Suppose we start from a nanobody, a single antibody domain of 121 residues, modelled on an iron-sulfur cluster assembly accessory protein from Nitrospiraceae, one of the proteins that help cells build iron-sulfur clusters. How does it sit? Every pose and binding effect discussed here is computed; each may be plausible, but none has been measured. Both chains are numbered straight through from their first residue.

The target: MDSTETTVTPVITLSEAAAKEVKRLINVQGITEGGLRIGVKGGGCSGLSYTVNFDEKISQYDSVFEIDGIKVIVDAKSAIYLQGTQLDFSKDLTGGAFRFVNPNAQKTCGCGESFSA
The starting design: QVQLVESGGGLVQAGGSLRLSCAASGFTYPIKYTWWYRQAPGKEREWVAAILSIDDETWYADSVKGRFTISRDNAKNTVYLQMNSLKPEDTAVYYCNVLSKARPYYHGFYWGQGTQVTVSA

Computed backbone of the complex, before any changes:
Amino acid sequence: MDSTETTVTPVITLSEAAAKEVKRLINVQGITEGGLRIGVKGGGCSGLSYTVNFDEKISQYDSVFEIDGIKVIVDAKSAIYLQGTQLDFSKDLTGGAFRFVNPNAQKTCGCGESFSA
Amino acid sequence: QVQLVESGGGLVQAGGSLRLSCAASGFTYPIKYTWWYRQAPGKEREWVAAILSIDDETWYADSVKGRFTISRDNAKNTVYLQMNSLKPEDTAVYYCNVLSKARPYYHGFYWGQGTQVTVSA
Repeated sequence: MDSTETTVTPVITLSEAAAKEVKRLINVQGITEGGLRIGVKGGGCSGLSYTVNFDEKISQYDSVFEIDGIKVIVDAKSAIYLQGTQLDFSKDLTGGAFRFVNPNAQKTCGCGESFSA
Repeated sequence: QVQLVESGGGLVQAGGSLRLSCAASGFTYPIKYTWWYRQAPGKEREWVAAILSIDDETWYADSVKGRFTISRDNAKNTVYLQMNSLKPEDTAVYYCNVLSKARPYYHGFYWGQGTQVTVSA
């Protein structure tokens, strides 16, 4: 059967643009502690909002990932909705913005909030 | 070597019940969260239920609330999904997914191989 080559998957992926912008913000803002907190607010698939913040606190309910050299912090409930998504950054939006894209979704909105089945 | 083995799937008539098991072995670090996901043919994988190991808090997708119950047996390092009042729409491969540390200070997700549940009309 499967020989256990790699059993570890990340909670999300970062596009090259997103990773670059996160690292730029870390440098500009002088962030030395903590990491990038990614979360989901709201109820059900139709009401979800994504959040992206820098945070110094990590609780017992959080999970911590290393993605492209960036420490990423996610609470357990958010992880349910984040798996399989990508954080992107696009200057096509008003002055540049982060968004979440689900590569398996049938559509992507400007906020990146798509879990369509 | 880390293993997650789902079992308990099968064929059942609508209205029936099944209990799925997810047995974990080989983990160096404690399992923090366990989820059940399912994937029907031609559909995206969908979350079903979750349990947090520290305090056994549970939560469920709306489509299964009141019918499915997730539980944990710490002594056996096993998580269960009791599925009652099954509908043909519940037909899918059910996957166990756990969060545990993969190395010091960093977590990772681990997936089982899946177990088939088929609910006939």

The binder's third loop does most of the work, lying along target strands that include Val8, Val64 and Phe65. Its Arg103 forms a salt bridge with the target's Glu66, Tyr106 covers Val64, Phe65 and Glu66, and Phe109 reaches Pro10, Val11, Phe65 and Gln83. The first two loops sit over a helix around Ala76, Lys77 and Ile80. This is our first parent sequence; a mutated design replaces it only when predicted to bind better.

Take Tyr106Asp first. The tyrosine lies against Val64, Phe65 and Glu66 of the target. Does the mutated design bind better or worse than the parent sequence? Worse, by prediction, so the parent stays. The model finds no pose it can trust. Probably the aspartate gives up the aromatic surface and brings a negative charge towards Glu66.

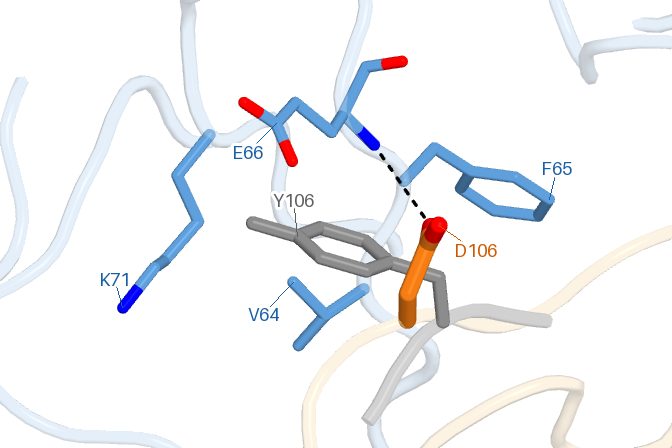
Tyr106Asp near target residues Val64, Phe65, Glu66 and Lys71, with the old side chain gray, the new one orange and the target blue. Here and below, any dashes link polar atoms that lie close in one sampled model; some don't hold up in repeat predictions, and the text doesn't count them.

Now try Tyr33Asn+Tyr106Lys+Phe109Ile. Tyr33 hydrogen-bonds to the backbone of the target's Tyr61 and rests on Ala76; Tyr106 and Phe109 have the contacts already described. Up, down or flat? Down, says the prediction, and the parent sequence is kept. Again no reliable pose emerges. Two aromatic residues and a third large one shrink or change character at once, so the loss can't be pinned on any of them.

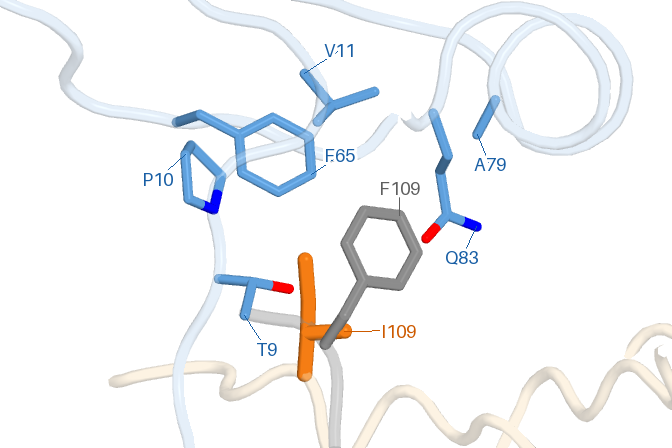
Phe109Ile, laid onto the parent pose, near target residues Thr9, Pro10, Val11, Phe65, Ala79 and Gln83.

What about Phe109Val alone, trading that broad contact with Pro10, Val11, Phe65 and Gln83 for a smaller side chain? Could it give a tighter hold? Yes, a much tighter one is predicted, and this design becomes the parent sequence. Val109 touches only Val11, but its backbone now pairs with that of Thr9. Elsewhere, Tyr33 bonds to the backbone of Ala76, Tyr37 meets Gln83 and Ala50 meets Ile80. Perhaps the smaller residue lets the loop settle closer.

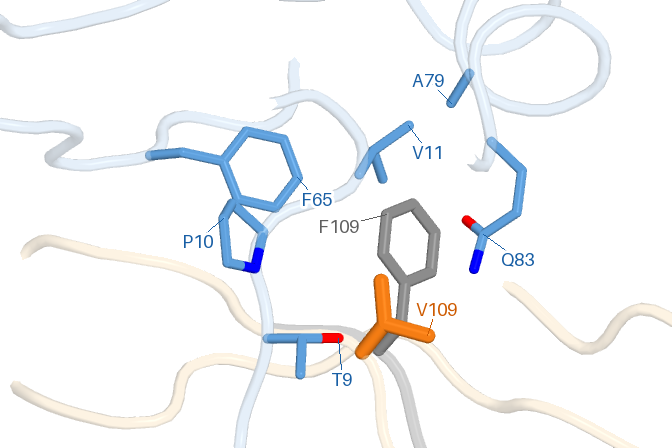
Phe109Val near target residues Thr9, Pro10, Val11, Phe65, Ala79 and Gln83.

Next door, Gly108Glu replaces a glycine that only grazes Val8, Thr9 and Phe65. Is complex formation favoured or disfavoured? Strongly disfavoured, according to the prediction; the parent sequence stands. Yet the contacts look no poorer: Glu108 lies against Val8, Lys32 gains Tyr61 and Trp111 gains Thr7. One likely cost is a charge placed beside apolar Val8 with no opposite charge to meet it.

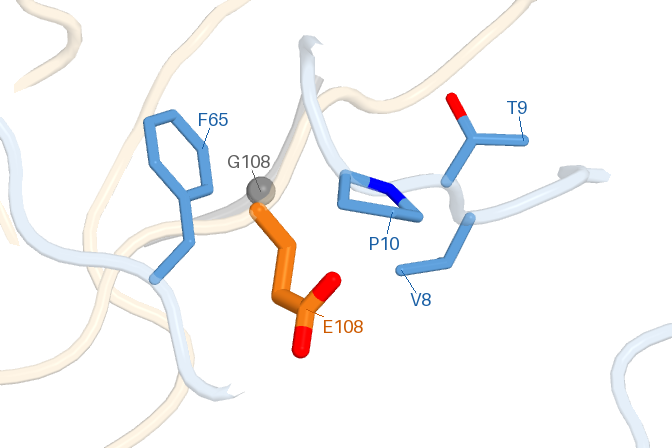
Gly108Glu near target residues Val8, Thr9, Pro10 and Phe65.

Consider Trp35Phe+Tyr105Glu+Val109Leu. Trp35 sits on the helix at Ala79 and Ile80, Tyr105 merely brushes Val64, and Val109 has its Thr9 pairing and Val11. Would you claim this design binds about as well as the parent sequence? False: it is predicted to bind better, and is carried forward. Phe35 keeps Ile80, Glu105 forms a salt bridge with Lys71, and Leu109 adds Gln83 while holding its other contacts. Tyr37 and Asn97 also hydrogen-bond to Gln83. The new charge pair is an attractive explanation, but the three mutations aren't separated.

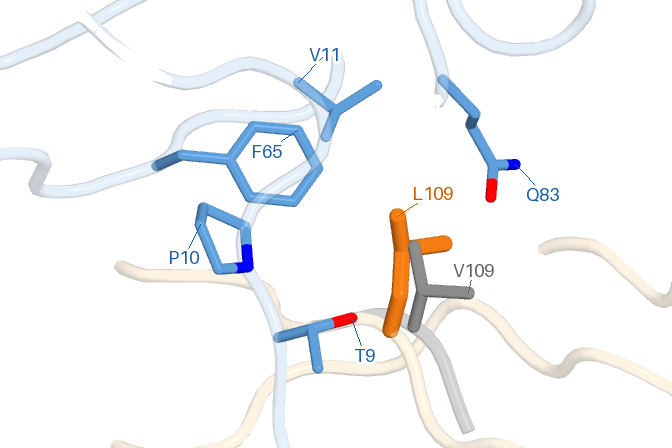
Val109Leu near target residues Thr9, Pro10, Val11, Phe65 and Gln83.

How would you classify His107Phe+Leu109Phe+Tyr110Phe: affinity-enhancing, reducing or neutral? His107 touches Ser63 and Phe65 and bonds to Val64 through both backbone and side chain; Leu109 is as we left it; Tyr110 covers Thr6 and Val8. The prediction is affinity-reducing, and the parent sequence remains. Phe109 actually gains Pro10 and Phe65, and Phe110 keeps its contacts. Phe107, however, can't replace the histidine side chain's hydrogen bond, which may be part of the cost.

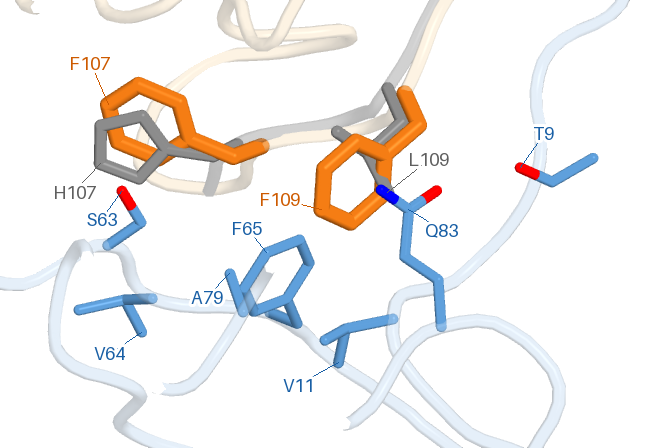
Leu109Phe and His107Phe near target residues Thr9, Val11, Ser63, Val64, Phe65, Ala79 and Gln83.

Can moving a single methyl group matter? Leu99Ile tests a residue resting on Ser63 and Phe65. Better or worse? Better, on the computed ranking, and Ile99 enters the parent sequence. It keeps Phe65 but loses Ser63, while Trp59 picks up Ala76. Those contacts hardly explain the gain; a better fit of the branched side chain is only a guess.

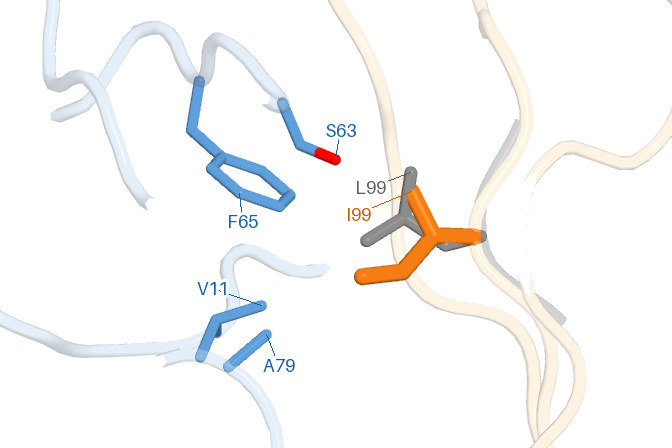
Leu99Ile near target residues Val11, Ser63, Phe65 and Ala79.

Now Arg103Gly+Tyr106Glu+Leu109Ile. Arg103 holds the salt bridge to Glu66, Tyr106 spans Val64 to Glu66 and also Lys71, and Leu109 bonds to Thr9 and touches Val11 and Gln83. Does binding go up, down or stay flat? Down, the model predicts, so the parent sequence stays. Gly103 has no steady contact, and Glu106 brings a like charge near Glu66. Ile109 keeps its packing and adds Phe65, and Trp111 gains bonds to Thr7 and Thr9. The altered charges around Glu66 are the likelier trouble, though the mutations came together.

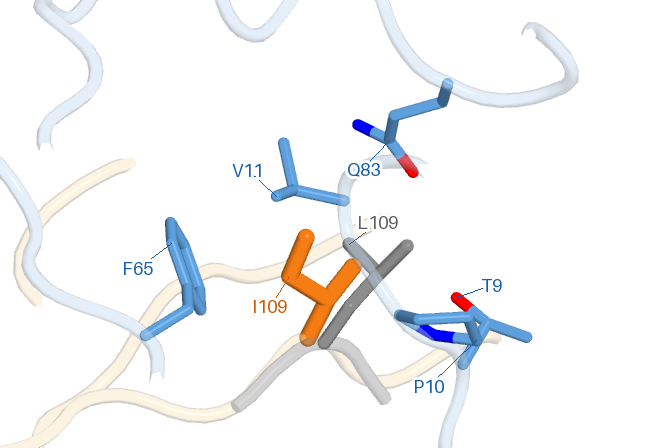
Leu109Ile near target residues Thr9, Pro10, Val11, Phe65 and Gln83.

Could Phe35Leu+Ile99Leu+Leu109Arg tighten the hold? Phe35 rests on Ile80, Ile99 on Phe65, and Leu109 on Val11 and Gln83. No: a far looser hold is predicted, and nothing is carried forward. Leu35 scarcely reaches Ile80, and Leu99 keeps Phe65. Arg109 bonds to the backbone of Ala79 but abandons Val11 and Gln83; Tyr37 and Asn97 lose their bonds to Gln83. New contacts with Thr6 don't compensate. A large charged residue probably suits this apolar spot poorly, but the blame is shared.

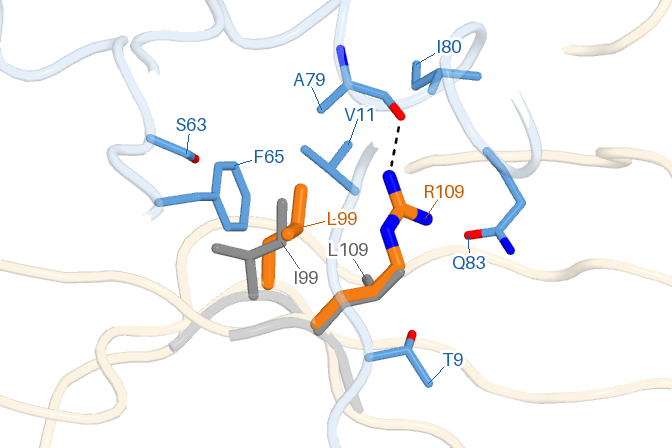
Leu109Arg and Ile99Leu near target residues Thr9, Val11, Ser63, Phe65, Ala79, Ile80 and Gln83.

Asn97Gln lengthens a side chain that hydrogen-bonds to Gln83. What happens to complex formation? It is predicted to be essentially unaffected, and the parent sequence stays. Gln97 makes the same bond, as its amide group is unchanged. Around it, Glu105 bridges to Lys71, while Tyr37 and Trp59 lose some contacts, a mixture that fits a level result.

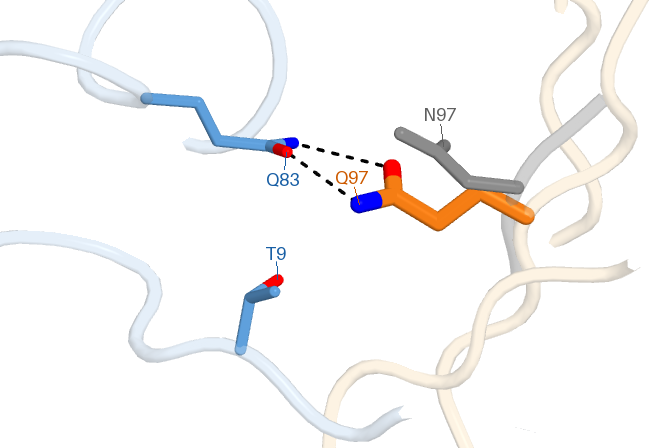
Asn97Gln near target residues Thr9 and Gln83.

Does Leu109His, replacing the residue that touches Val11 and Gln83 and pairs with Thr9, bind about as well as the parent sequence? True, as far as the prediction goes; the parent is retained. His109 keeps Val11 and adds side-chain hydrogen bonds to Thr9, but Gln83 loses its bonds with Tyr37 and Asn97. Polar gains may offset losses nearby.

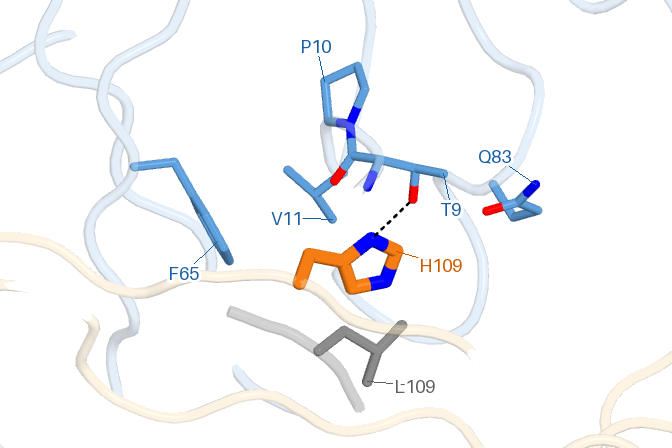
Leu109His near target residues Thr9, Pro10, Val11, Phe65 and Gln83.

Where would you place Ile99Thr+Ala102Val+Gly108Leu? Ile99 rests on Phe65, while Ala102 and Gly108 make only glancing contacts, both with Val8. Neutral, the prediction says, so the parent sequence holds. Thr99 still meets Phe65, Leu108 lies on Val8, and Val102 finds no lasting contact. Leu4 gains Thr6, while Tyr37 and Trp59 give up packing. Individual effects could be cancelling; we can't tell.

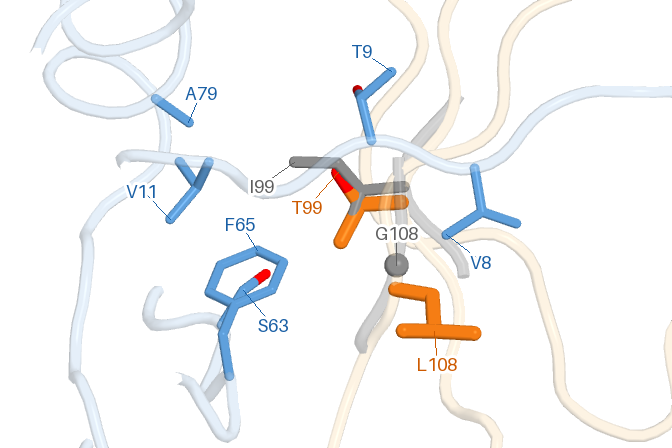
Ile99Thr and Gly108Leu near target residues Val8, Thr9, Val11, Ser63, Phe65 and Ala79.

Next, Asn97Asp+Ala102Gly+Arg103Leu: better or worse, given that Asn97 bonds to Gln83, Ala102 grazes Val8 and Arg103 bridges to Glu66? Much worse, by prediction, and the parent sequence survives. No trustworthy pose is found. Leucine cannot form the salt bridge with Glu66, a plausible major loss, though the companion mutations may contribute.

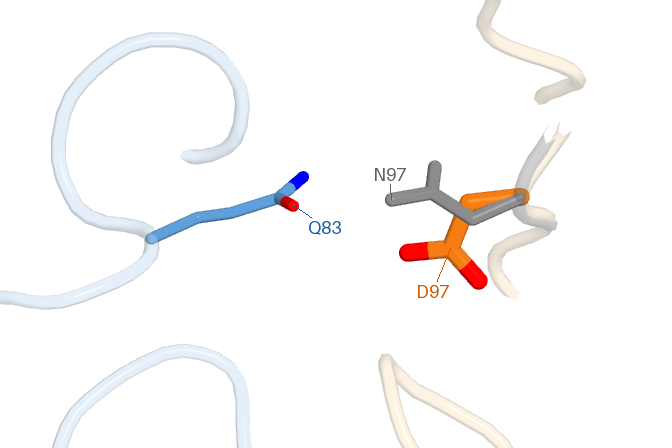
Asn97Asp, laid onto the parent pose, near target residue Gln83.

Tyr33Ala strips away a side chain that bonds to the backbone of Tyr61 and rests on Ala76. Up, down or flat? Flat, in the model's estimate, with the parent sequence unchanged. Ala33 has no steady contact, and Trp59 leaves Ala76. Val2 gains a backbone bond to Thr6 and Ala50 meets Ile80, which may make up the difference.

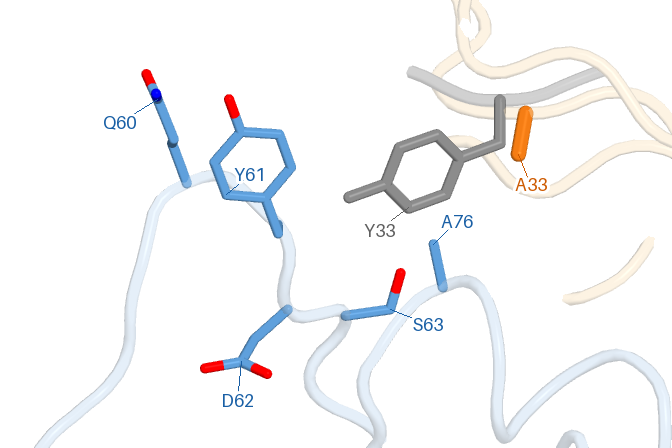
Tyr33Ala near target residues Gln60, Tyr61, Asp62, Ser63 and Ala76.

Could Tyr110Phe, which removes only a hydroxyl from a residue lying on Val8, give a tighter hold? No; the predicted hold stays similar, and the parent sequence is kept. Phe110 covers Val8 and Thr6. The aromatic ring seems to be what counts, since the hydroxyl had no recorded bond to the target.

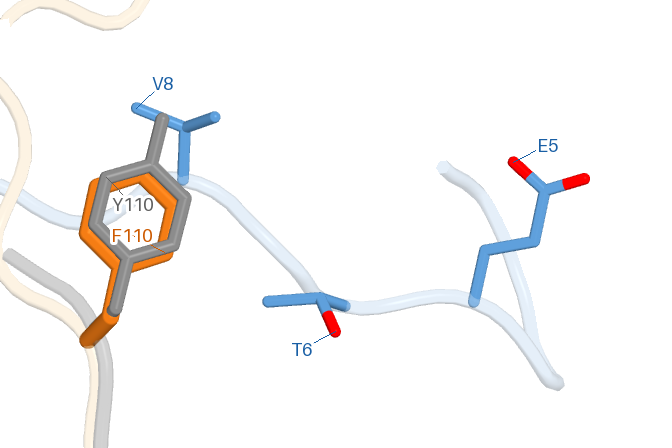
Tyr110Phe near target residues Glu5, Thr6 and Val8.

What of Asp55Pro+Gly108Phe+Leu109Val? Asp55 barely meets Tyr61, Gly108 grazes Val8, Thr9 and Phe65, and Leu109 holds Thr9, Val11 and Gln83. Complex formation is predicted to be favoured, and this design becomes the parent sequence. Pro55 now rests on Tyr61, Phe108 on Val8, and Val109 on Val11 and Phe65. Leu4 gains Thr6 and Phe35 gains Ala79. Added apolar contact is a reasonable explanation, but no single mutation earns the credit.

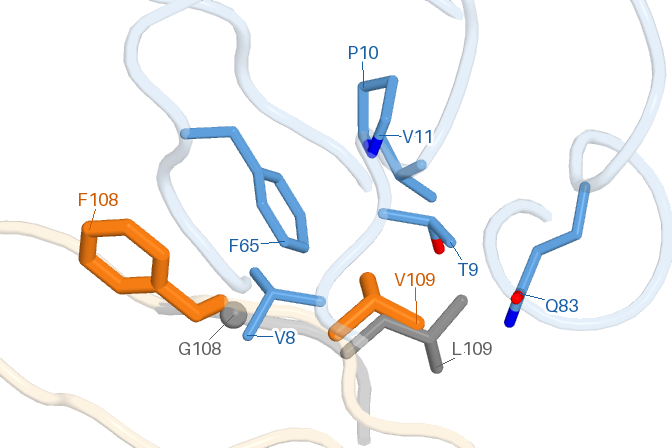
Leu109Val and Gly108Phe near target residues Val8, Thr9, Pro10, Val11, Phe65 and Gln83.

Finally, does Tyr33His+Ala50Asp+Arg103Trp match the parent sequence? Tyr33 holds Tyr61 and Ala76, Ala50 just reaches Ile80, and Arg103 bridges to Glu66. False: the design is predicted to bind far worse, and is dropped. No dependable pose appears. Tryptophan can't supply arginine's charge, and Asp50 would put a charge near apolar Ile80; either could hurt.

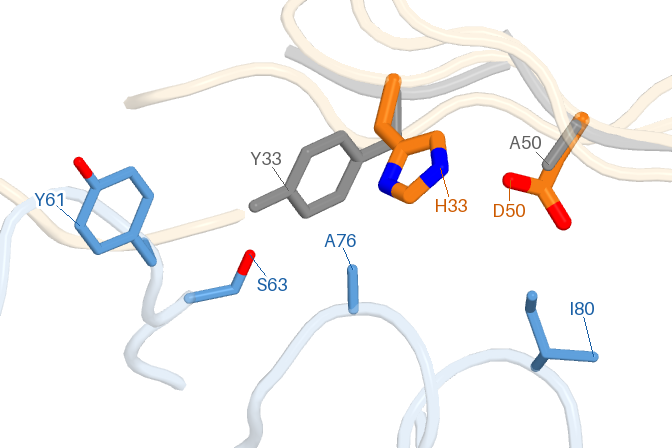
Tyr33His and Ala50Asp, laid onto the parent pose, near target residues Tyr61, Ser63, Ala76 and Ile80.

So the best design overall is the one carrying Asp55Pro+Gly108Phe+Leu109Val, predicted to bind far better than the starting design.

The final design: QVQLVESGGGLVQAGGSLRLSCAASGFTYPIKYTFWYRQAPGKEREWVAAILSIPDETWYADSVKGRFTISRDNAKNTVYLQMNSLKPEDTAVYYCNVISKARPEYHFVYWGQGTQVTVSA

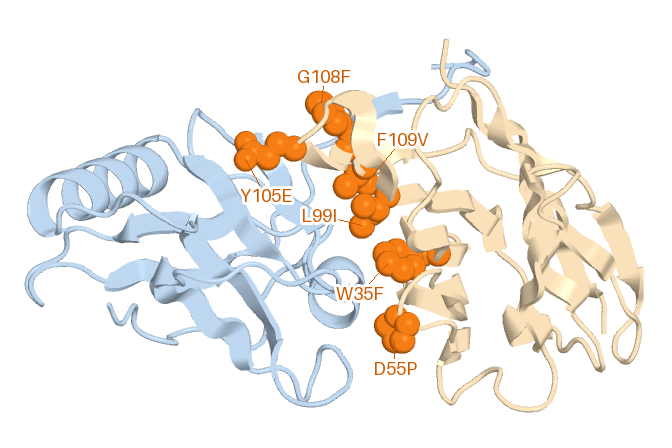
The whole final complex, with the target pale blue, the binder pale orange and the side chains that differ from the start shown as orange spheres.

What, then, does this target want from a binder? The predictions favor a third loop that lays modest apolar side chains along the strands. At 109, valine clearly beats the original phenylalanine; leucine also serves, histidine is tolerated, and arginine appears only in a much weaker combination. At 99, isoleucine is preferred to leucine, both facing Phe65. At 108, avoid glutamate; phenylalanine sits in the best design, though its own share is unknown.

Charge needs matching. Keep Arg103 opposite Glu66: every replacement came in a losing combination, so the case is strong but not isolated. Glu105 opposite Lys71 looks useful, with the same caution. Keep Tyr106, whose change to aspartate alone is predicted to hurt, and keep His107, where the evidence is only a combined design.

An amide at 97 suits Gln83, and an aromatic ring at 110 suits Val8. Over the helix, Phe35 serves well beside Ala79 and Ile80, while Tyr33 seems dispensable on its own despite its contacts. Above all, avoid unpaired charges against the apolar surface and negative charges near Glu66.